Biochemist: The target is a Nuf2 N-terminal domain-containing kinetochore protein from Rubroshorea leprosula, possibly just one domain of it.

Its sequence is MSKFEYPILSRADIIIILKQSQIAEVKEGDLKNPNPDFVADLYTRLLIHLDALHEYASLILSVESAKSVEKEYKGLKAKLSDGAVQDKSLEPKLVERQGKVEQLDKLRSQLEKERDLKFEESTKEFNNVKMEVESKRRNLEARQKKVEDVVAEVDAITSKMNMVKESGGVKVQELVGRCEEIDQQV

The starting 68-residue minibinder is SKKEKLKELLEPLKELKKKIREFAKEFIQAYFNSGNEEDKEELQKDYSEMIIKLISNLLQLIERIKKF

In silico complex, binder last:
Amino acid sequence: MSKFEYPILSRADIIIILKQSQIAEVKEGDLKNPNPDFVADLYTRLLIHLDALHEYASLILSVESAKSVEKEYKGLKAKLSDGAVQDKSLEPKLVERQGKVEQLDKLRSQLEKERDLKFEESTKEFNNVKMEVESKRRNLEARQKKVEDVVAEVDAITSKMNMVKESGGVKVQELVGRCEEIDQQV
Amino acid sequence: SKKEKLKELLEPLKELKKKIREFAKEFIQAYFNSGNEEDKEELQKDYSEMIIKLISNLLQLIERIKKF
């Protein structure tokens, strides 16, 4: 039915839009050959921007809902004014509508409070994820470095072993040659 | 309606947020689990196209929401 897939942008267009939106300044090489630091930083910036945008959209929806209720209330109040002198049955409806406006205003205030709390929680969550990923990255890099150090040590030991074998082989050849010389004299 | 159009944009926004989180964790974990630089370069190449696709969808969705 509906499908939210947009055309794929070129790297150049992505760089321009990210800069114009004040999300990030990136280079084409960063997009072509992304490393973990680049991905973590860019996606953190994107997630923070998305949370702000989500809260902005939620506020718009809340305001539109409140406007719709206010318009209905004003319409009912106007009808009640026109008919209040002639029909007392409209007073309970006005009171009911006033109550609904109060309930929706309270809901709007609650939604604004929830928005602020969610923004704080999202920011904390993004920072926690970034910290966890950075910690794992540093741990893996340290392990990789330890492996590299061990490989270098093995190579160094292997080189020393080969030099010892070579020296030993030369000494063996010298002794064999000397033994062969002695055997020929006798 | 304006309200319905905006709600239609918010659904993919939530999904893209989830995909970005999953992608970042997956890429970073796979990168550091790789045993050598050749594997890491191949991983970067493979993920580069997915990064472009996700960012393209995200940026265009952002622009449409900002017009409200």

Where does it sit?

Structural biologist: Its two helices lie across a largely hydrophobic helical surface of the target and the neighboring loops. The structures and binding effects we discuss are all inferred by computation, not measured.

Biochemist: What does the mutant I28L/L61M do?

Structural biologist: It ranks worse than the start. Binder position 28, in helix 1, still touches target Pro36, and position 61, in helix 2, still touches target Tyr6. Binder Ile62 loses target Leu50, but neither swap can be singled out.

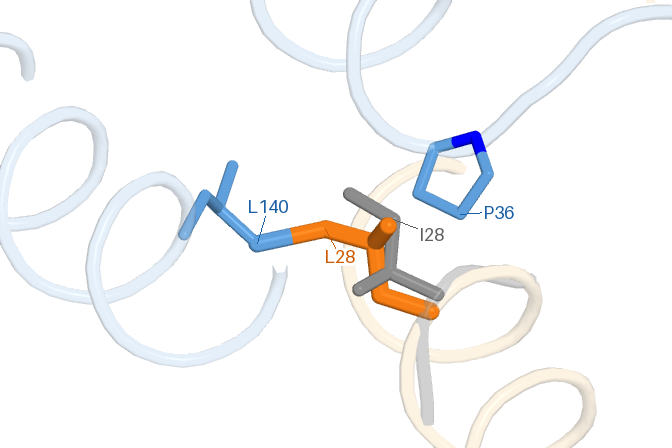
The I28L swap near target Pro36 and Leu140, with the old binder overlaid on the new pose, the old side chain gray, the new orange and target residues blue. In every panel, a dashed line is a polar contact in that particular model; the description keeps to bonds found in a majority of the models.

Biochemist: And A24L/F32M, in helix 1?

Structural biologist: Computed binding goes down. Binder Ala24 meets only target Tyr43, while leucine also reaches Val39 and Ala40. However, methionine gives up binder Phe32's contact with target Pro36. Aromatic rings stack well on proline, so that loss may outweigh the added packing.

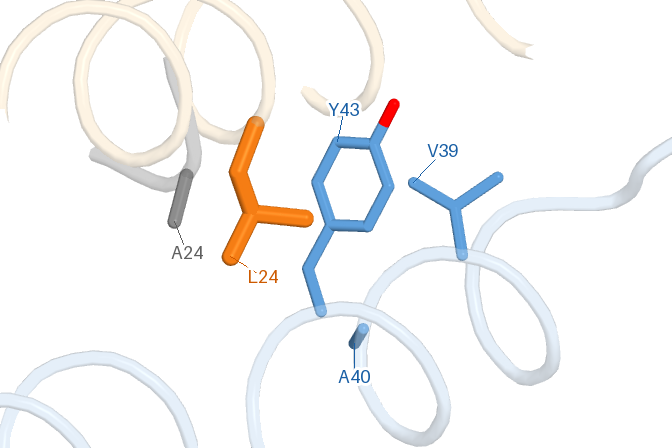
The A24L swap with target Val39, Ala40 and Tyr43.

Biochemist: What about L6Q/L10M, early in that helix?

Structural biologist: It ranks far worse. Originally, binder Leu6 rests on target Ala57, Ile60 and Leu61, and binder Leu10 on target Ala57. The mutant cannot be placed reliably, so its contacts are unknown. Polar glutamine plausibly suits this greasy patch poorly, though methionine may contribute.

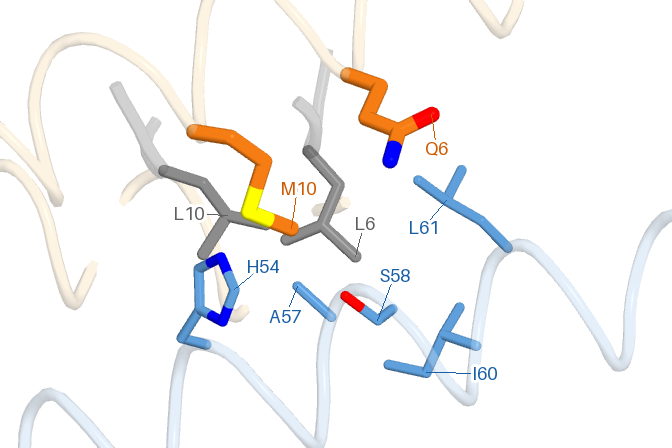
The L6Q/L10M swaps near target Ala57, Ile60 and Leu61.

Biochemist: How does S56K, in helix 2, fare?

Structural biologist: The predicted effect is negative. Binder Ser56 nestles against target Ile8 and Leu9 and hydrogen-bonds to the latter's backbone. Lysine keeps only the Leu9 packing, and binder Asn57 loses its bond to target Tyr6's backbone. A long side chain seems to fit badly against this loop.

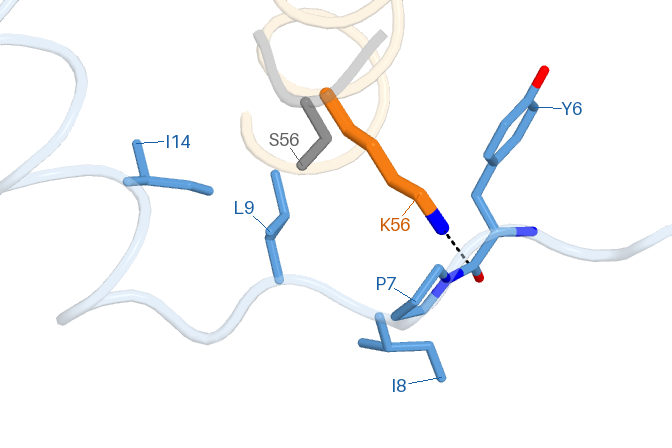
The S56K swap beside target Tyr6, Ile8 and Leu9.

Biochemist: What happens with E8S/F32Y?

Structural biologist: It ranks better and becomes the running best, so both helix 1 swaps carry forward. Binder Glu8 only grazes target Phe4, and serine has no stable partner. At binder position 32, tyrosine keeps a ring on target Pro36 while adding a hydroxyl. The contacts do not explain the gain or show which swap supplies it.

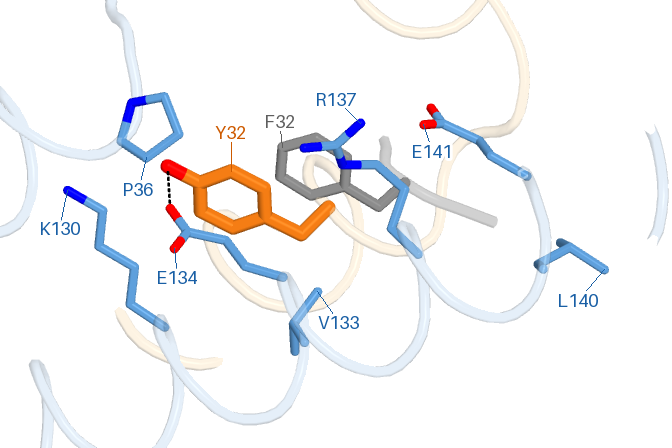
The F32Y swap with target Pro36, Val133, Glu134 and Arg137.

Biochemist: And L13A on that background?

Structural biologist: It is computed to be unfavorable. Alanine, like leucine, touches target Leu50 from helix 1, but offers less hydrophobic surface. Despite gains along helix 2, binder Lys2 loses its salt bridge to target Glu64 and binder Lys7 leaves target Leu61, suggesting that leucine helps seat helix 1.

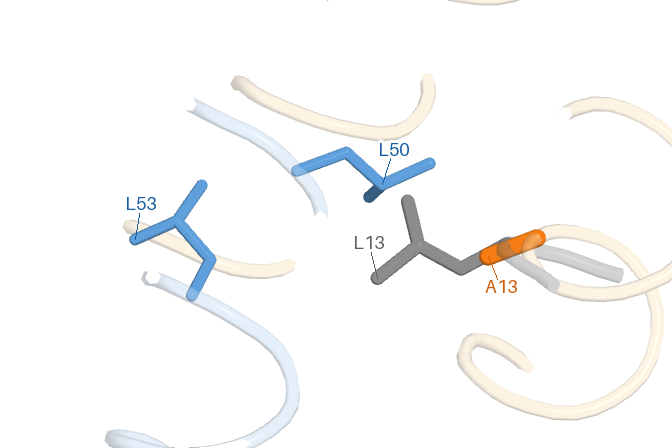
The L13A swap next to target Leu50 and Leu53.

Biochemist: What does L10F do?

Structural biologist: Computed binding goes down sharply. Either side chain touches target Ala57, and the only contact lost is a distant one, between binder Ser48 and target Lys32. The ring may be too bulky here, but the contacts hardly explain so large a drop.

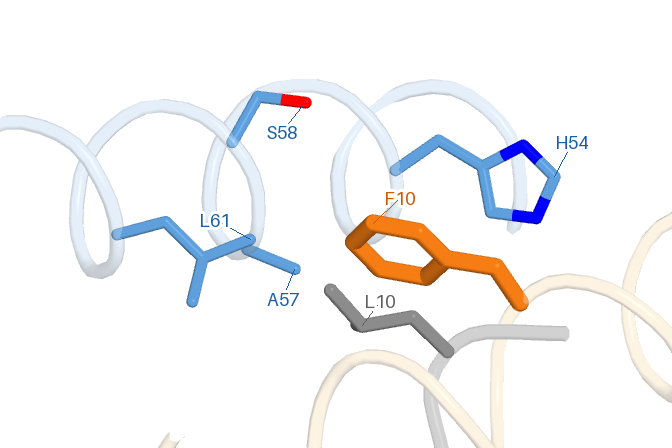
The L10F swap among target His54, Ala57, Ser58 and Leu61.

Biochemist: How about I62V/I65F, late in helix 2?

Structural biologist: That pair is strongly disfavored by the calculation. Binder Ile62 meets target His49, Leu50 and Leu53, whereas the smaller valine misses Leu50. Binder position 65 shifts from target Leu53 to Ala57, and the salt bridge to target Glu64 disappears. Either size change could disturb the fit between helices.

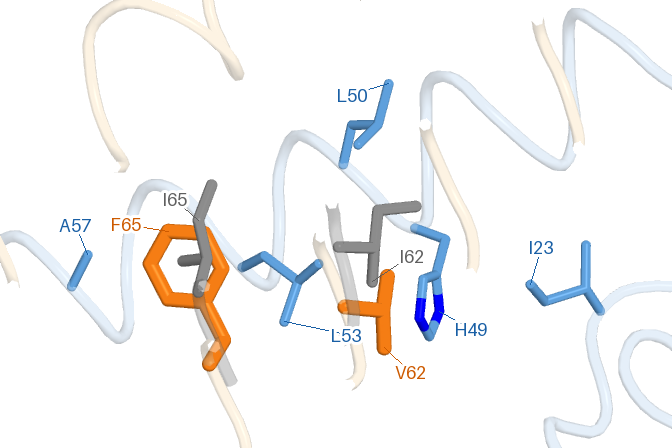
The I62V/I65F swaps with target His49, Leu50, Leu53 and Ala57.

Biochemist: And Q60D, in the same helix?

Structural biologist: It ranks worse. Binder Gln60 lies against target Tyr6 and Leu9 and hydrogen-bonds to the backbone of target Pro7. Aspartate retains only Tyr6. It is shorter and cannot donate a hydrogen bond to a backbone carbonyl, which probably matters here.

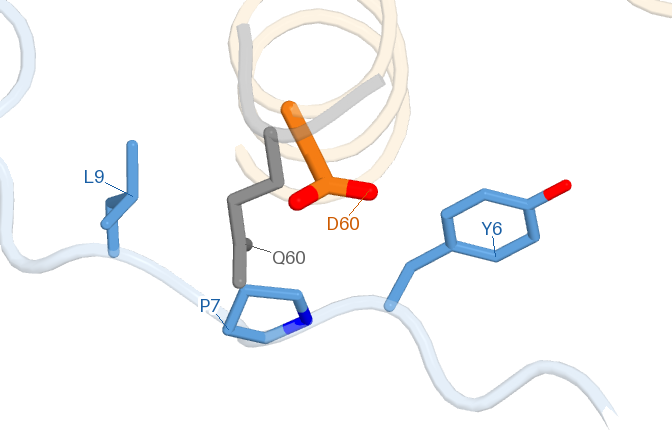
The Q60D swap beside target Tyr6, Pro7 and Leu9.

Biochemist: What comes of Y31L/I62V?

Structural biologist: The predicted effect is strongly negative. Leucine keeps binder Tyr31's contact with target Pro36, but binder Phe27 and Ile28 lose theirs. Binder Val62 holds target Leu53 while dropping His49 and Leu50. Both mutants containing I62V fare badly, which casts suspicion on valine without isolating it.

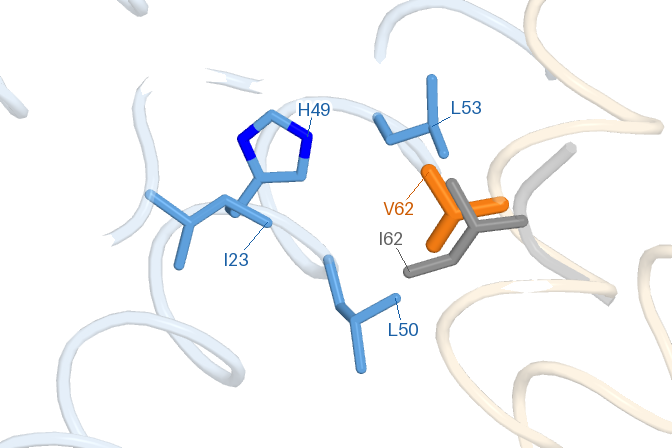
The I62V swap near target Ile23, His49, Leu50 and Leu53.

Biochemist: What about I55L, midway along helix 2?

Structural biologist: Computed binding goes up, and I55L joins E8S/F32Y in the running best. Binder Ile55 touches target Ile14; leucine keeps that and also reaches target Leu46. The side chains are equal in size, but leucine branches farther from the backbone, which apparently fills this hydrophobic space better.

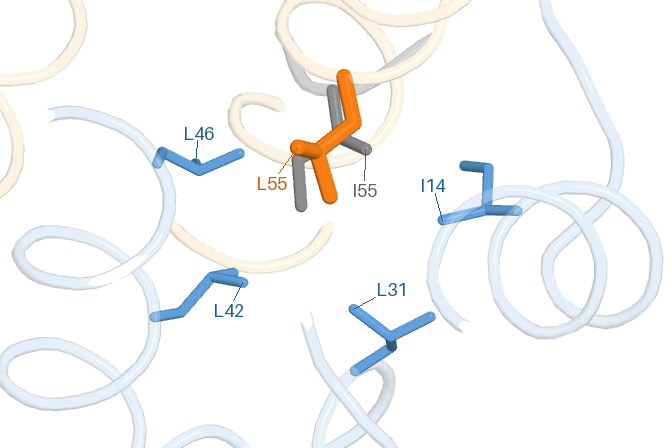
The I55L swap among target Ile14, Leu31, Leu42 and Leu46.

Biochemist: How does S56N compare with that design?

Structural biologist: It ranks far worse. Asparagine preserves serine's packing and backbone bond with target Leu9 but loses target Ile8. As with lysine, binder Asn57 no longer bonds to target Tyr6. Even a modestly larger residue may upset the alignment along this loop.

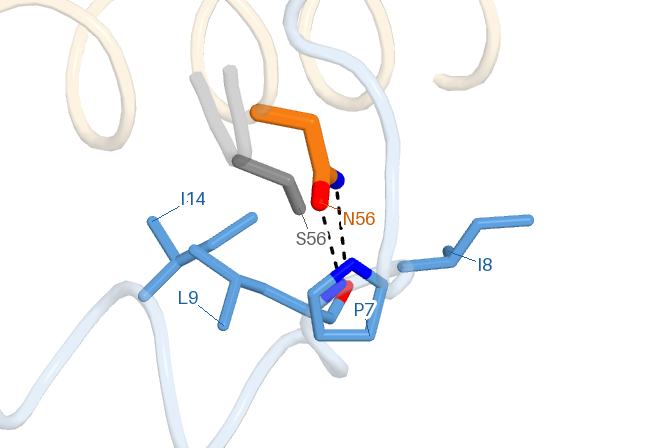
The S56N swap with target Pro7, Ile8, Leu9 and Ile14.

Biochemist: And Q60F?

Structural biologist: This swap is disfavored by the calculation. Phenylalanine stays on target Tyr6 but lacks glutamine's contact with target Leu9 and bond to Pro7. Binder Arg64 also stops packing against target Tyr6. Together with aspartate, this suggests that the position needs glutamine's reach and hydrogen-bond donor.

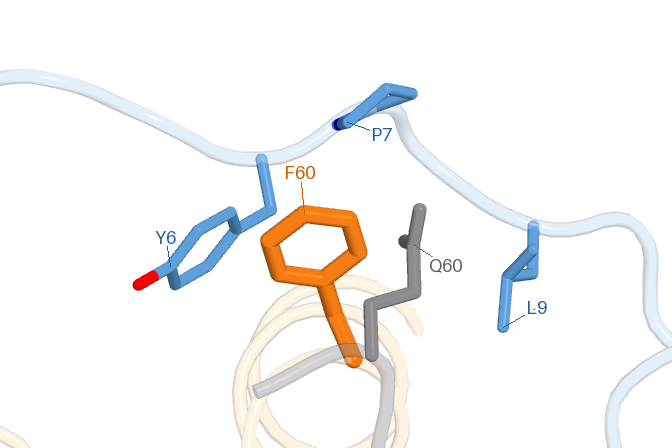
The Q60F swap near target Tyr6, Pro7 and Leu9.

Biochemist: What does L58F, also in helix 2, do?

Structural biologist: Computed binding is essentially unchanged, so leucine stays. Binder Leu58 touches target Leu46 and Leu50, and the ring adds target Ile23 and His49. Other contacts come and go, with binder Ile62 losing target Leu50, so gains and losses may cancel.

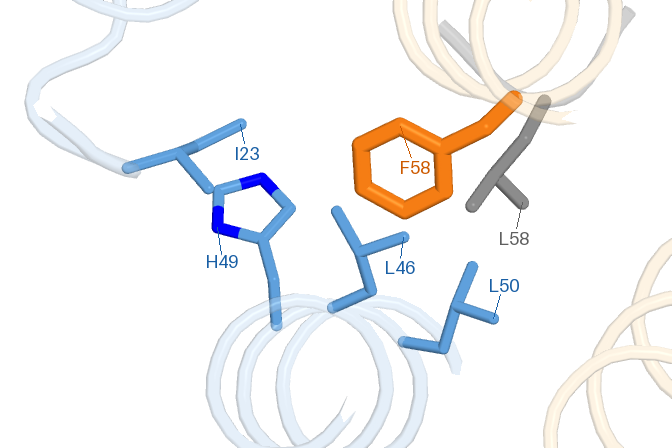
The L58F swap with target Ile23, Leu46, His49 and Leu50, the old binder overlaid on the new pose.

Biochemist: How does K14E/S56N fare?

Structural biologist: It is computed to be very unfavorable. In helix 1, binder Lys14 has no lasting partner, while glutamate hydrogen-bonds to target His54. Binder Asn56 retains serine's contacts this time, yet binder Asn57 again loses its bond to target Tyr6. Since S56N alone also ranks far worse, it is the likelier cause.

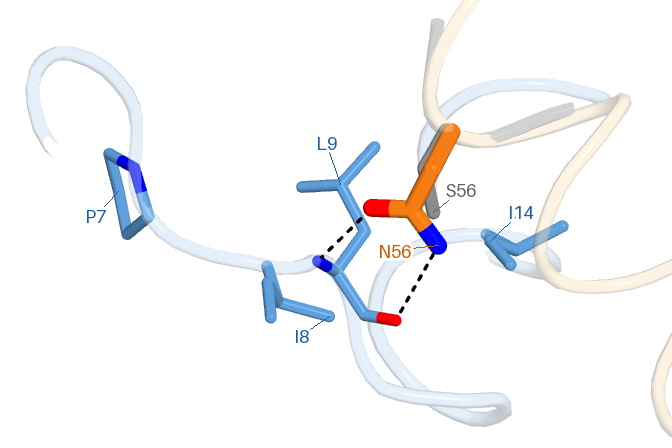
The S56N swap of this mutant beside target Pro7, Ile8, Leu9 and Ile14.

Biochemist: Which design is best overall?

Structural biologist: E8S/F32Y/I55L, which ranks far better than the start and has a confidently predicted interface.

Its sequence is SKKEKLKSLLEPLKELKKKIREFAKEFIQAYYNSGNEEDKEELQKDYSEMIIKLLSNLLQLIERIKKF

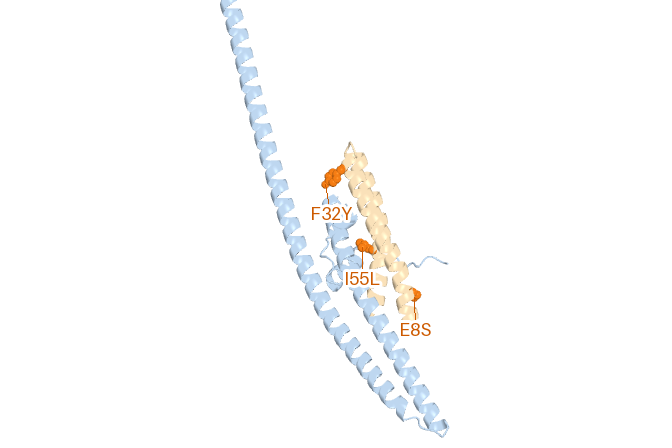
The whole final complex, with the target pale blue, the binder pale orange and side chains that differ from the start as orange spheres.

Biochemist: So what does this target want from a binder?

Structural biologist: The predictions favor closely fitted aliphatic side chains against the target's helices: binder Leu6 and Leu10 around target Ala57, binder Leu13 on target Leu50, and binder Leu55 between target Ile14 and Leu46. Binder position 58 accepts leucine or phenylalanine. On evidence from paired swaps only, they also favor isoleucine at binder positions 62 and 65, and aromatic rings at 31 and 32 against target Pro36.

Along the target's N-terminal loop, they favor polar side chains that bond to its backbone: a small serine at binder position 56, its neighbor Asn57 undisturbed, and glutamine at 60. They disfavor enlarging binder position 56, replacing the amide at 60 with an acid or a ring, trimming 13 to alanine, or putting phenylalanine at 10.